# Reading an Antibody Interface, Swap by Swap

The surface this antibody Fv covers is a mostly helical patch on the domain amino terminal to FKBP-type peptidyl-prolyl isomerase from Candidatus Pelagibacterales. One helix presents charged side chains among nonpolar ones and leads into a loop carrying a tyrosine. Another helical stretch adds a tyrosine and a methionine alongside.

Target sequence: MKKYILIILSFLIYPFCSVAETKEQKQLVNCTGIYYAYSMIPQGQLELDKIVHSIAAKKFLNSHLLKTGLNEDKLNKDLLAIVDELYGQPYDGDKVKKCDDFIYKTISNSKEEILKIVNSGVY

Starting binder: VH: EVQLVQSGAEVKKPGSSVKVSCKASGGTSNDLGYSWVRQAPGQGLEWMGGIDRIYGTINYAQKFQGRVTITADESTSTAYMELSSLRSEDTAVYYCARDYKLGGKISHSWGQGTLVTVSS VL: NFMLTQPHSVSESPGKTVTISCTRSSGNIDNVFVYWYQQRPGSAPTTVIYRDDIRPSGVPDRFSGSIDSSSNSASLTISGLKTEDEADYYCQSSDSSFKIKVFGGGTKLTVL

Co-folded model of the target and the binder:
């Protein structure tokens, strides 16, 4: 048991080098930022179902990206830059559709997991 | 073009409070937030606190926590900073700064500054 | 808690290039934003760089910002120096939660 734990920790420590983001990771981060920006639109300016979807998708993607080994502070920096760019712009359903299509294709069971979050009523 | 106009200079006694206003003029824009920054004579810039309008948060530098209150009135496009329990070392020029969107671009404005002198 | 350290002063001749450093004492500078402000004597500050390397409208392209991960520092570079660039320059950044902001001590630029 201790021998296997040491091997696992060595593996996790060793891969820490300057690693370039993949095109896939960059797109997932971009989509997370889009959902984040739209999750903050006041009810009454956007349909509630679109706001709730954005909250759920952002929550799912944020958790997914951290599990892939992205640094949390760096992720938060990148998300803030995207939110700042989108703040005050109207909801763009085409951006959301492109992101939905991309994450459903790229991450197995993501549609189901996002729907679980929507249906949980916990946002 | 948005301009920030601050309230006029004030002379205060130790132990009192001061409230500085910062009015945005020149139209409506997507306001990203306000910061309050002070500068003592011959010294550098010191961040006091600010409002983040995107996330709806108000944050204060630890040095001023408990003495500073930052508010905003959206109907008049005016931000306020109130500093209580004034001391002589609070003598400074107090600036407001605002980040906002104009024509899809992020723009930055600073007020002209408000001199607050604390003397016995 | 962190500090941003700037040189107290720098000088250079008109037409030359100057670089002003801003070194972060703790935390990774790559994970936060750096802003640069210019303050001419008797005037309010103005923003010359935001979010590391972006120029606001009206700022000449001879002003540039950069990040050096290996030294945990940011730099403001001013090329083609003009006498009007003589001012105090401040860097500013935040903690890792993006809630608390800190200014560097400022750098007096003299154009000789």

Binder residues carry H: for the heavy chain or L: for the light chain, and target residues have no prefix. Numbering runs sequentially along each chain rather than following an antibody scheme. All structures and binding outcomes here are predictions, with no experimental measurements behind them.

At the start, the light chain covers the main helix around Lys77, Leu80 and Ala81, and forms salt bridges to Lys77 and Asp84. The heavy chain reaches Tyr36, Met40 and the loop residue Tyr87, while H:Lys101 hydrogen-bonds to the backbone where helix meets loop. Each mutant is made from, and compared with, the parent sequence, meaning the best design so far.

## Mutant 1

What does L:Asp30Trp, in CDR-L1, do to binding?

Result: The swap is predicted to weaken binding. The aspartate hydrogen-bonds to Lys77 through its backbone, which tryptophan could in principle also do. The large ring may fit this loop poorly, but the mutant cannot be placed reliably on the target, so that remains an inference.

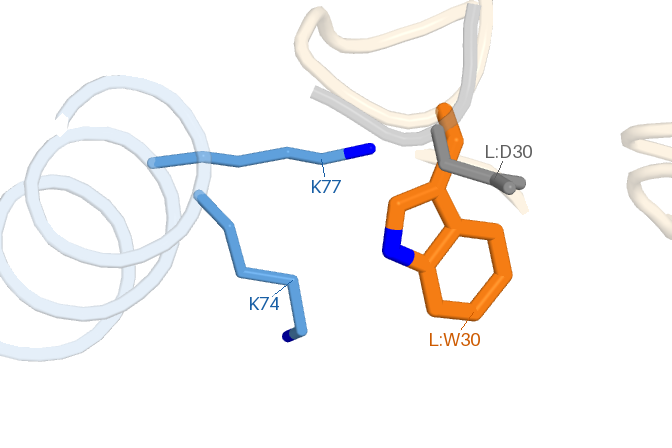
L:Asp30Trp beside Lys74 and Lys77, with the old side chain gray, the new one orange and the target's residues blue. Here and below, any dashes link polar atoms that lie close in one sampled model; the description keeps to bonds found in a majority of the models.

## Mutant 2

How does H:Arg53Asn in CDR-H2 fare together with L:Ser96Arg in CDR-L3?

Result: The pair is computed to be unfavorable. In the parent sequence, H:Arg53 only grazes Tyr87 and L:Ser96 only brushes Asp73. An arginine near that aspartate might suggest a salt bridge, but no dependable structure emerges to support one, and neither swap can be blamed individually.

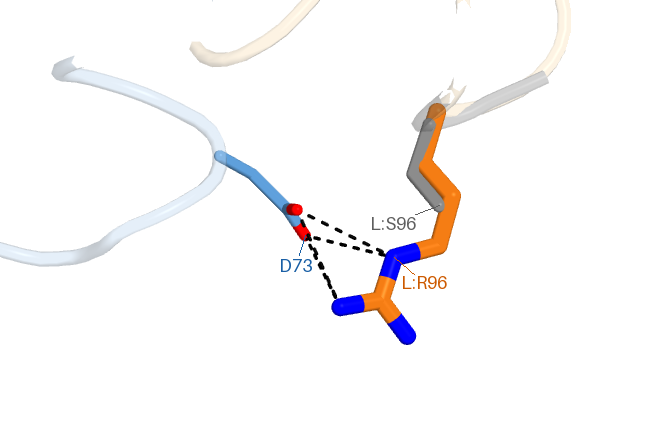
L:Ser96Arg beside Asp73.

## Mutant 3

What follows from H:Asn30Val in CDR-H1?

Result: This mutant is predicted to bind more tightly. Asparagine rests against Gly88, whereas valine lies against Tyr87. A small nonpolar side chain plausibly suits the aromatic ring better than an amide does. The swap joins the parent sequence.

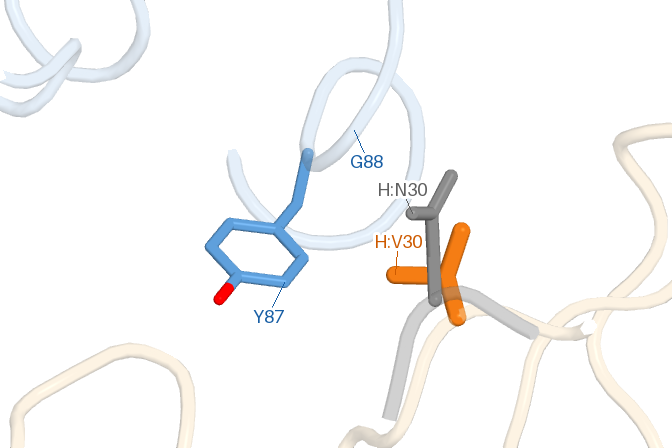
H:Asn30Val with Tyr87 and Gly88.

## Mutant 4

Does H:His108Ser, in CDR-H3, make a difference?

Result: It is predicted to boost binding. Neither histidine nor serine keeps a lasting contact with the target. Elsewhere, however, L:Tyr50 gains a hydrogen bond to Asp84, and L:Arg51 gains one to the Leu80 backbone. The smaller residue may act indirectly, letting the light chain settle against the helix. This swap is also carried forward.

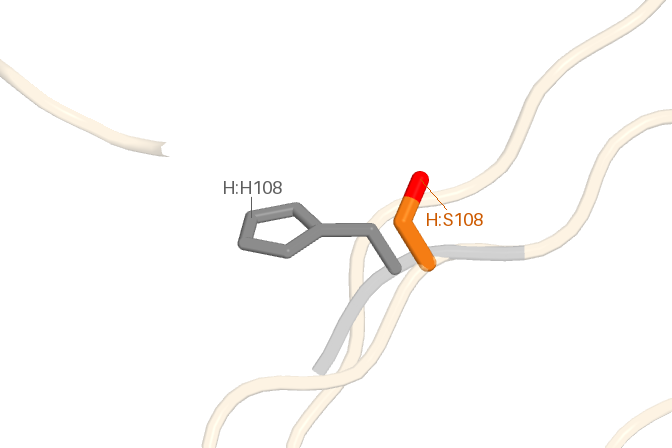
H:His108Ser, with no target residue near enough to be drawn.

## Mutant 5

What happens when CDR-H2 takes both H:Ile54His and H:Tyr55Leu?

Result: Together they are predicted to diminish binding. Histidine keeps isoleucine's contacts with Asp84 and Tyr87, reaches Val83 and adds a hydrogen bond to Asp84. Leucine touches only Leu80, where tyrosine also spans Tyr36, Met40 and Val83. The new hydrogen bond does not rescue the pair, though the cost could come from either swap.

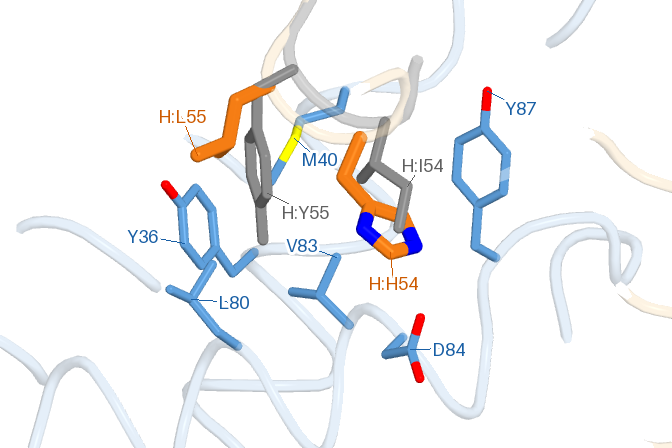
H:Ile54His and H:Tyr55Leu among Tyr36, Met40, Leu80, Val83, Asp84 and Tyr87.

## Mutant 6

How does H:Ile54Phe do on its own?

Result: The mutant is predicted to bind far more weakly. Phenylalanine keeps Tyr87 and reaches Met40 and Val83, but leaves Asp84. Its neighbor H:Tyr55 also loses Tyr36 and Met40. The ring seems to compete for space, so being hydrophobic is probably not enough at this position.

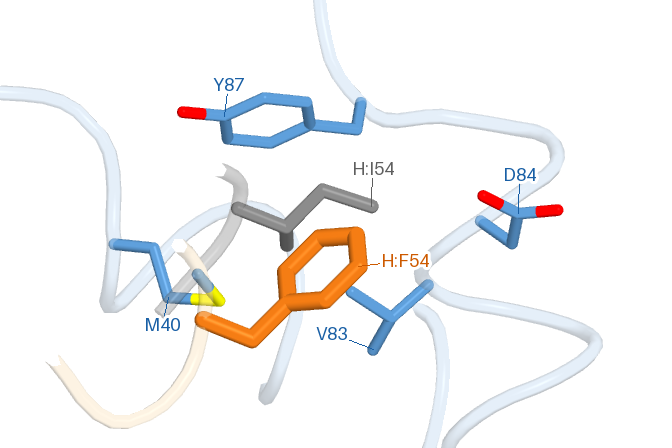
H:Ile54Phe with Met40, Val83, Asp84 and Tyr87.

## Mutant 7

What about H:Ile54Glu at the same position?

Result: This is computed to be strongly unfavorable. Isoleucine lies against Asp84 and Tyr87, while the glutamate mutant yields no trustworthy bound structure. A negative charge beside Asp84 is a plausible cause. Taken with histidine and phenylalanine, it suggests a preference for a compact aliphatic side chain.

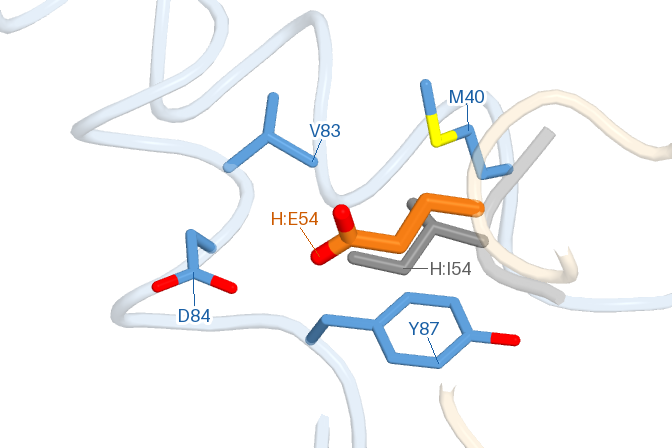
H:Ile54Glu with Met40, Val83, Asp84 and Tyr87.

## Mutant 8

What is the effect of H:Arg53Tyr in CDR-H2 plus L:Val32Thr in CDR-L1?

Result: The combination is predicted to weaken binding greatly. Tyrosine skims Tyr87 just as arginine does, and threonine retains valine's backbone hydrogen bond to Lys77. The contacts do not explain the loss, and the two swaps cannot be separated.

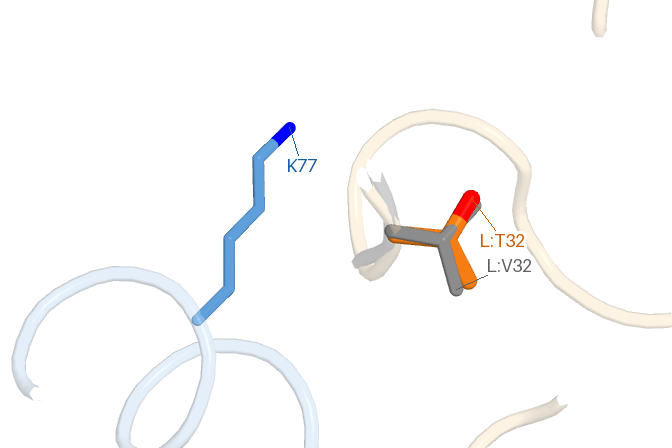
L:Val32Thr beside Lys77.

## Mutant 9

How does the binder respond to L:Asp52Gly in CDR-L2?

Result: It is predicted to bind more weakly. The aspartate forms a salt bridge with Lys77, and glycine makes no persistent contact in its place. The likely cost is the loss of a countercharge for a lysine that the light chain closely surrounds.

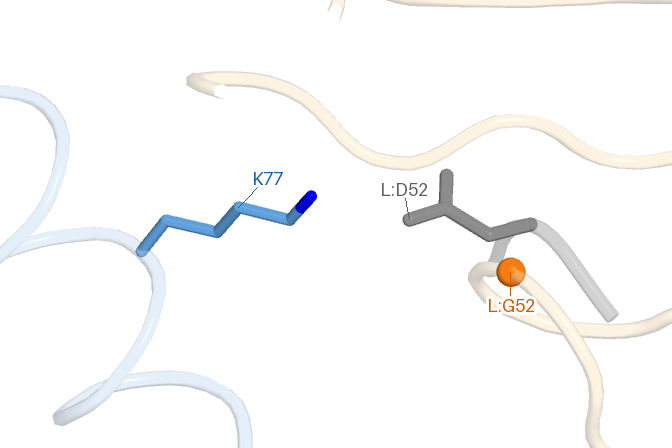
L:Asp52Gly beside Lys77.

## Mutant 10

What comes of H:Leu32Gln in CDR-H1?

Result: The swap is predicted to diminish binding sharply. Leucine sits against Tyr87, but glutamine meets Met40 and the binder shifts on the target. H:Ile54 trades Asp84 and Tyr87 for Tyr36 and Leu80, and H:Tyr55 loses Met40. A new salt bridge from H:Arg53 to Asp84 does not compensate. Leucine's nonpolar contact appears to hold the heavy chain in register.

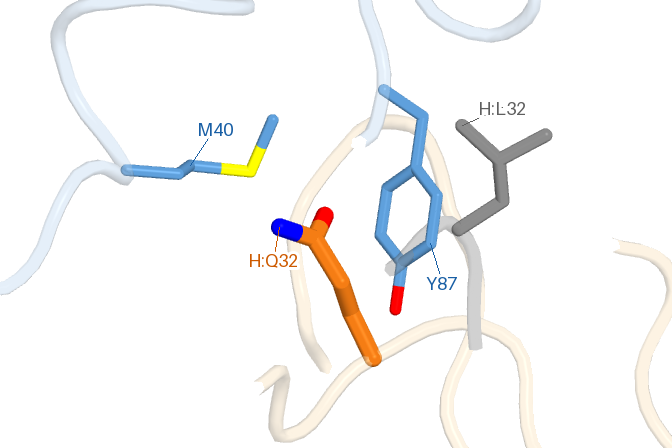
H:Leu32Gln with Met40 and Tyr87, the old binder laid onto the new pose.

## Mutant 11

Where does H:Tyr55Leu in CDR-H2 lead when paired with L:Phe98Gly in CDR-L3?

Result: These swaps are computed to be unfavorable. Leucine again keeps only Leu80 among tyrosine's partners. Glycine gives up the phenylalanine's packing against Asn76, Lys77 and Leu80. Both swaps thin the cover around Leu80, which may account for the loss.

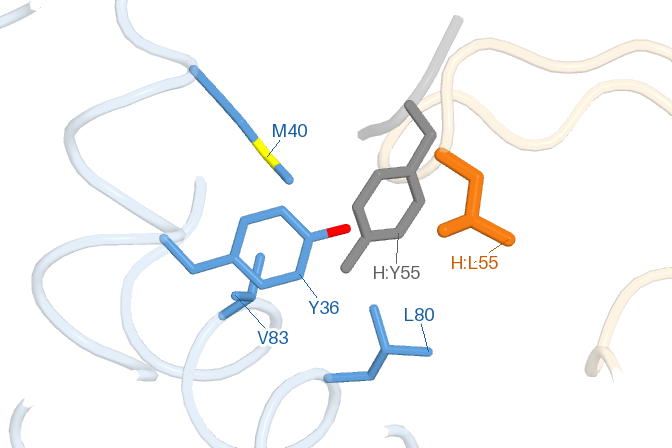
H:Tyr55Leu with Tyr36, Met40, Leu80 and Val83.

## Mutant 12

And when H:Tyr55Leu is paired with L:Asp30Gly in CDR-L1?

Result: This pair is predicted to strengthen binding. Leucine only brushes Tyr36 and Leu80, in place of tyrosine's broad packing, and glycine preserves the backbone hydrogen bond to Lys77. The contacts offer no clear reason for the gain. Glycine may let its loop adopt an easier shape, which would fit tryptophan's poor showing there, but neither swap is tested alone. Both enter the parent sequence.

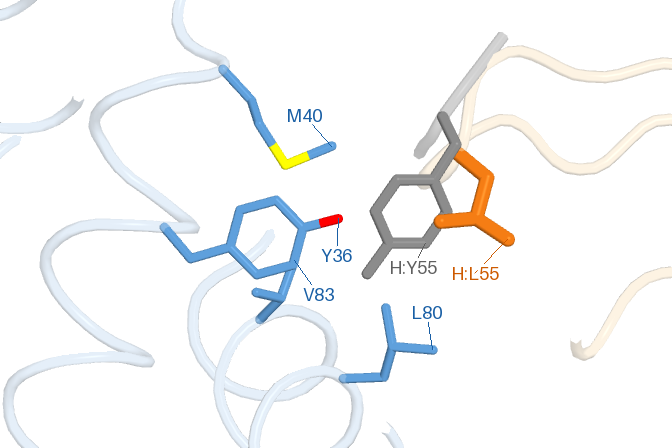
H:Tyr55Leu shown with Tyr36, Met40, Leu80 and Val83.

## Mutant 13

What does L:Tyr50Leu do, in the framework just before CDR-L2?

Result: Binding is predicted to weaken. Tyrosine both lies against Asp84 and hydrogen-bonds to it, whereas leucine, shorter and without a hydroxyl, has no stable hold on the target. L:Arg51 also loses its hydrogen bond to the Leu80 backbone. The bonds that appear with H:His108Ser thus vanish here, which supports the idea that they matter.

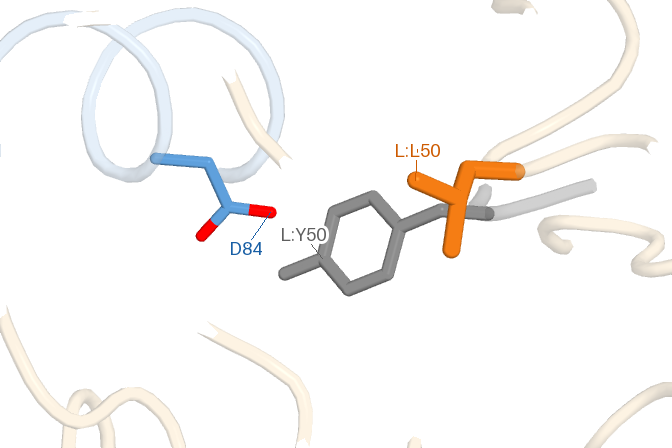
L:Tyr50Leu beside Asp84.

## Mutant 14

How does H:Gly56Arg in CDR-H2 compare with the parent sequence?

Result: Predicted binding is essentially unchanged. Glycine makes no regular contact, while arginine reaches the Met40 backbone with a hydrogen bond. Ordering a long, flexible side chain may cost about as much as that bond returns. The swap is not kept.

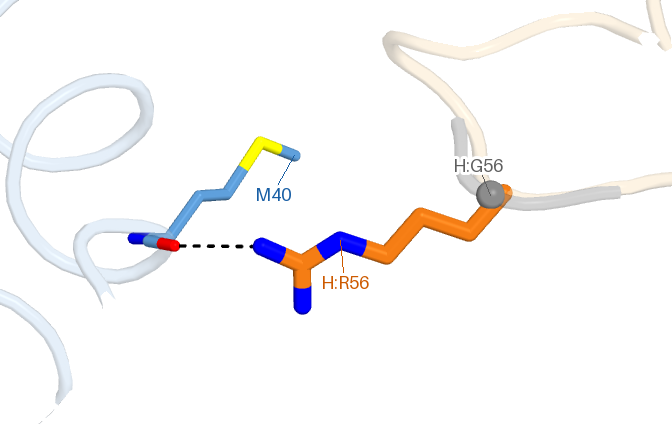
H:Gly56Arg beside Met40.

## Mutant 15

What happens with L:Ile54Asn in CDR-L2 and L:Phe98His in CDR-L3?

Result: The mutant is predicted to bind much more weakly. Neither L:Ile54 nor its replacement holds onto the target. Histidine keeps phenylalanine's contacts with Lys77 and Leu80 but drops Asn76. Elsewhere, L:Tyr50 lets go of Asp84 and L:Arg51 loses its bond to the Leu80 backbone. Either polar substitution, or both, may unsettle the light chain's fit.

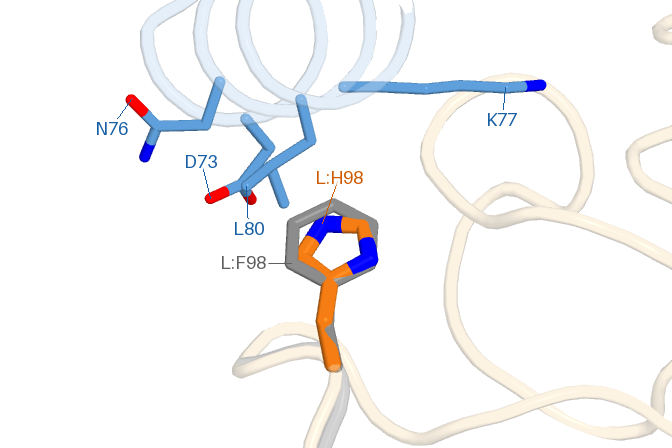
L:Phe98His with Asp73, Asn76, Lys77 and Leu80.

## What this target wants

The best design overall is mutant 12, which carries H:Asn30Val, H:Tyr55Leu, H:His108Ser and L:Asp30Gly. It is predicted to bind far more tightly than the start, and its interface is modelled with confidence.

Final binder: VH: EVQLVQSGAEVKKPGSSVKVSCKASGGTSVDLGYSWVRQAPGQGLEWMGGIDRILGTINYAQKFQGRVTITADESTSTAYMELSSLRSEDTAVYYCARDYKLGGKISSSWGQGTLVTVSS VL: NFMLTQPHSVSESPGKTVTISCTRSSGNIGNVFVYWYQQRPGSAPTTVIYRDDIRPSGVPDRFSGSIDSSSNSASLTISGLKTEDEADYYCQSSDSSFKIKVFGGGTKLTVL

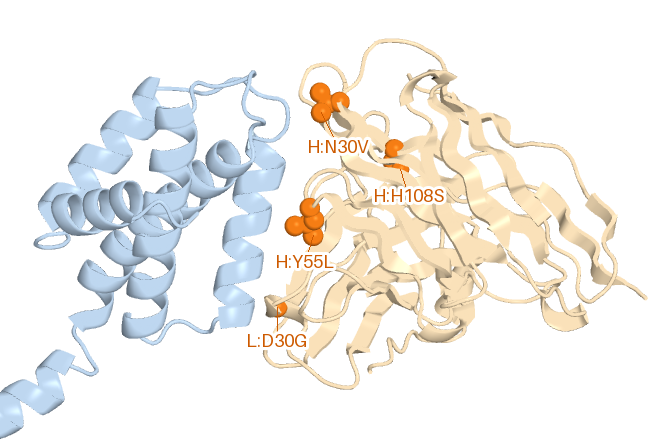
The whole final complex, with the target pale blue, the binder pale orange and the side chains that differ from the start as orange spheres.

Around Tyr87, the predictions favor aliphatic side chains of modest size: H:Val30, H:Leu32 and H:Ile54. Nearby, H:Lys101 hydrogen-bonds to the backbone of Asp84, Glu85 and Tyr87, although no mutant tests its importance.

Along the helix, they favor matched charges supported by aromatic packing. Lys77 pairs with acidic L:Asp52 and bonds to the backbone of L:Gly30 and L:Val32. Asp84 takes a salt bridge from L:Arg51 and a hydrogen bond from L:Tyr50, which a small residue at H:108 seems to encourage. L:Phe33 and L:Phe98 cover Lys77 and Leu80. Broad contact with Tyr36 and Met40 looks dispensable, at least alongside L:Gly30.

The predictions disfavor a ring or a negative charge at H:54, a polar amide at H:32, great bulk at L:30, and removing the partners of Lys77 or Asp84. An added hydrogen bond or salt bridge does not by itself improve predicted binding, so each swap is best judged by what it also does to the neighboring contacts.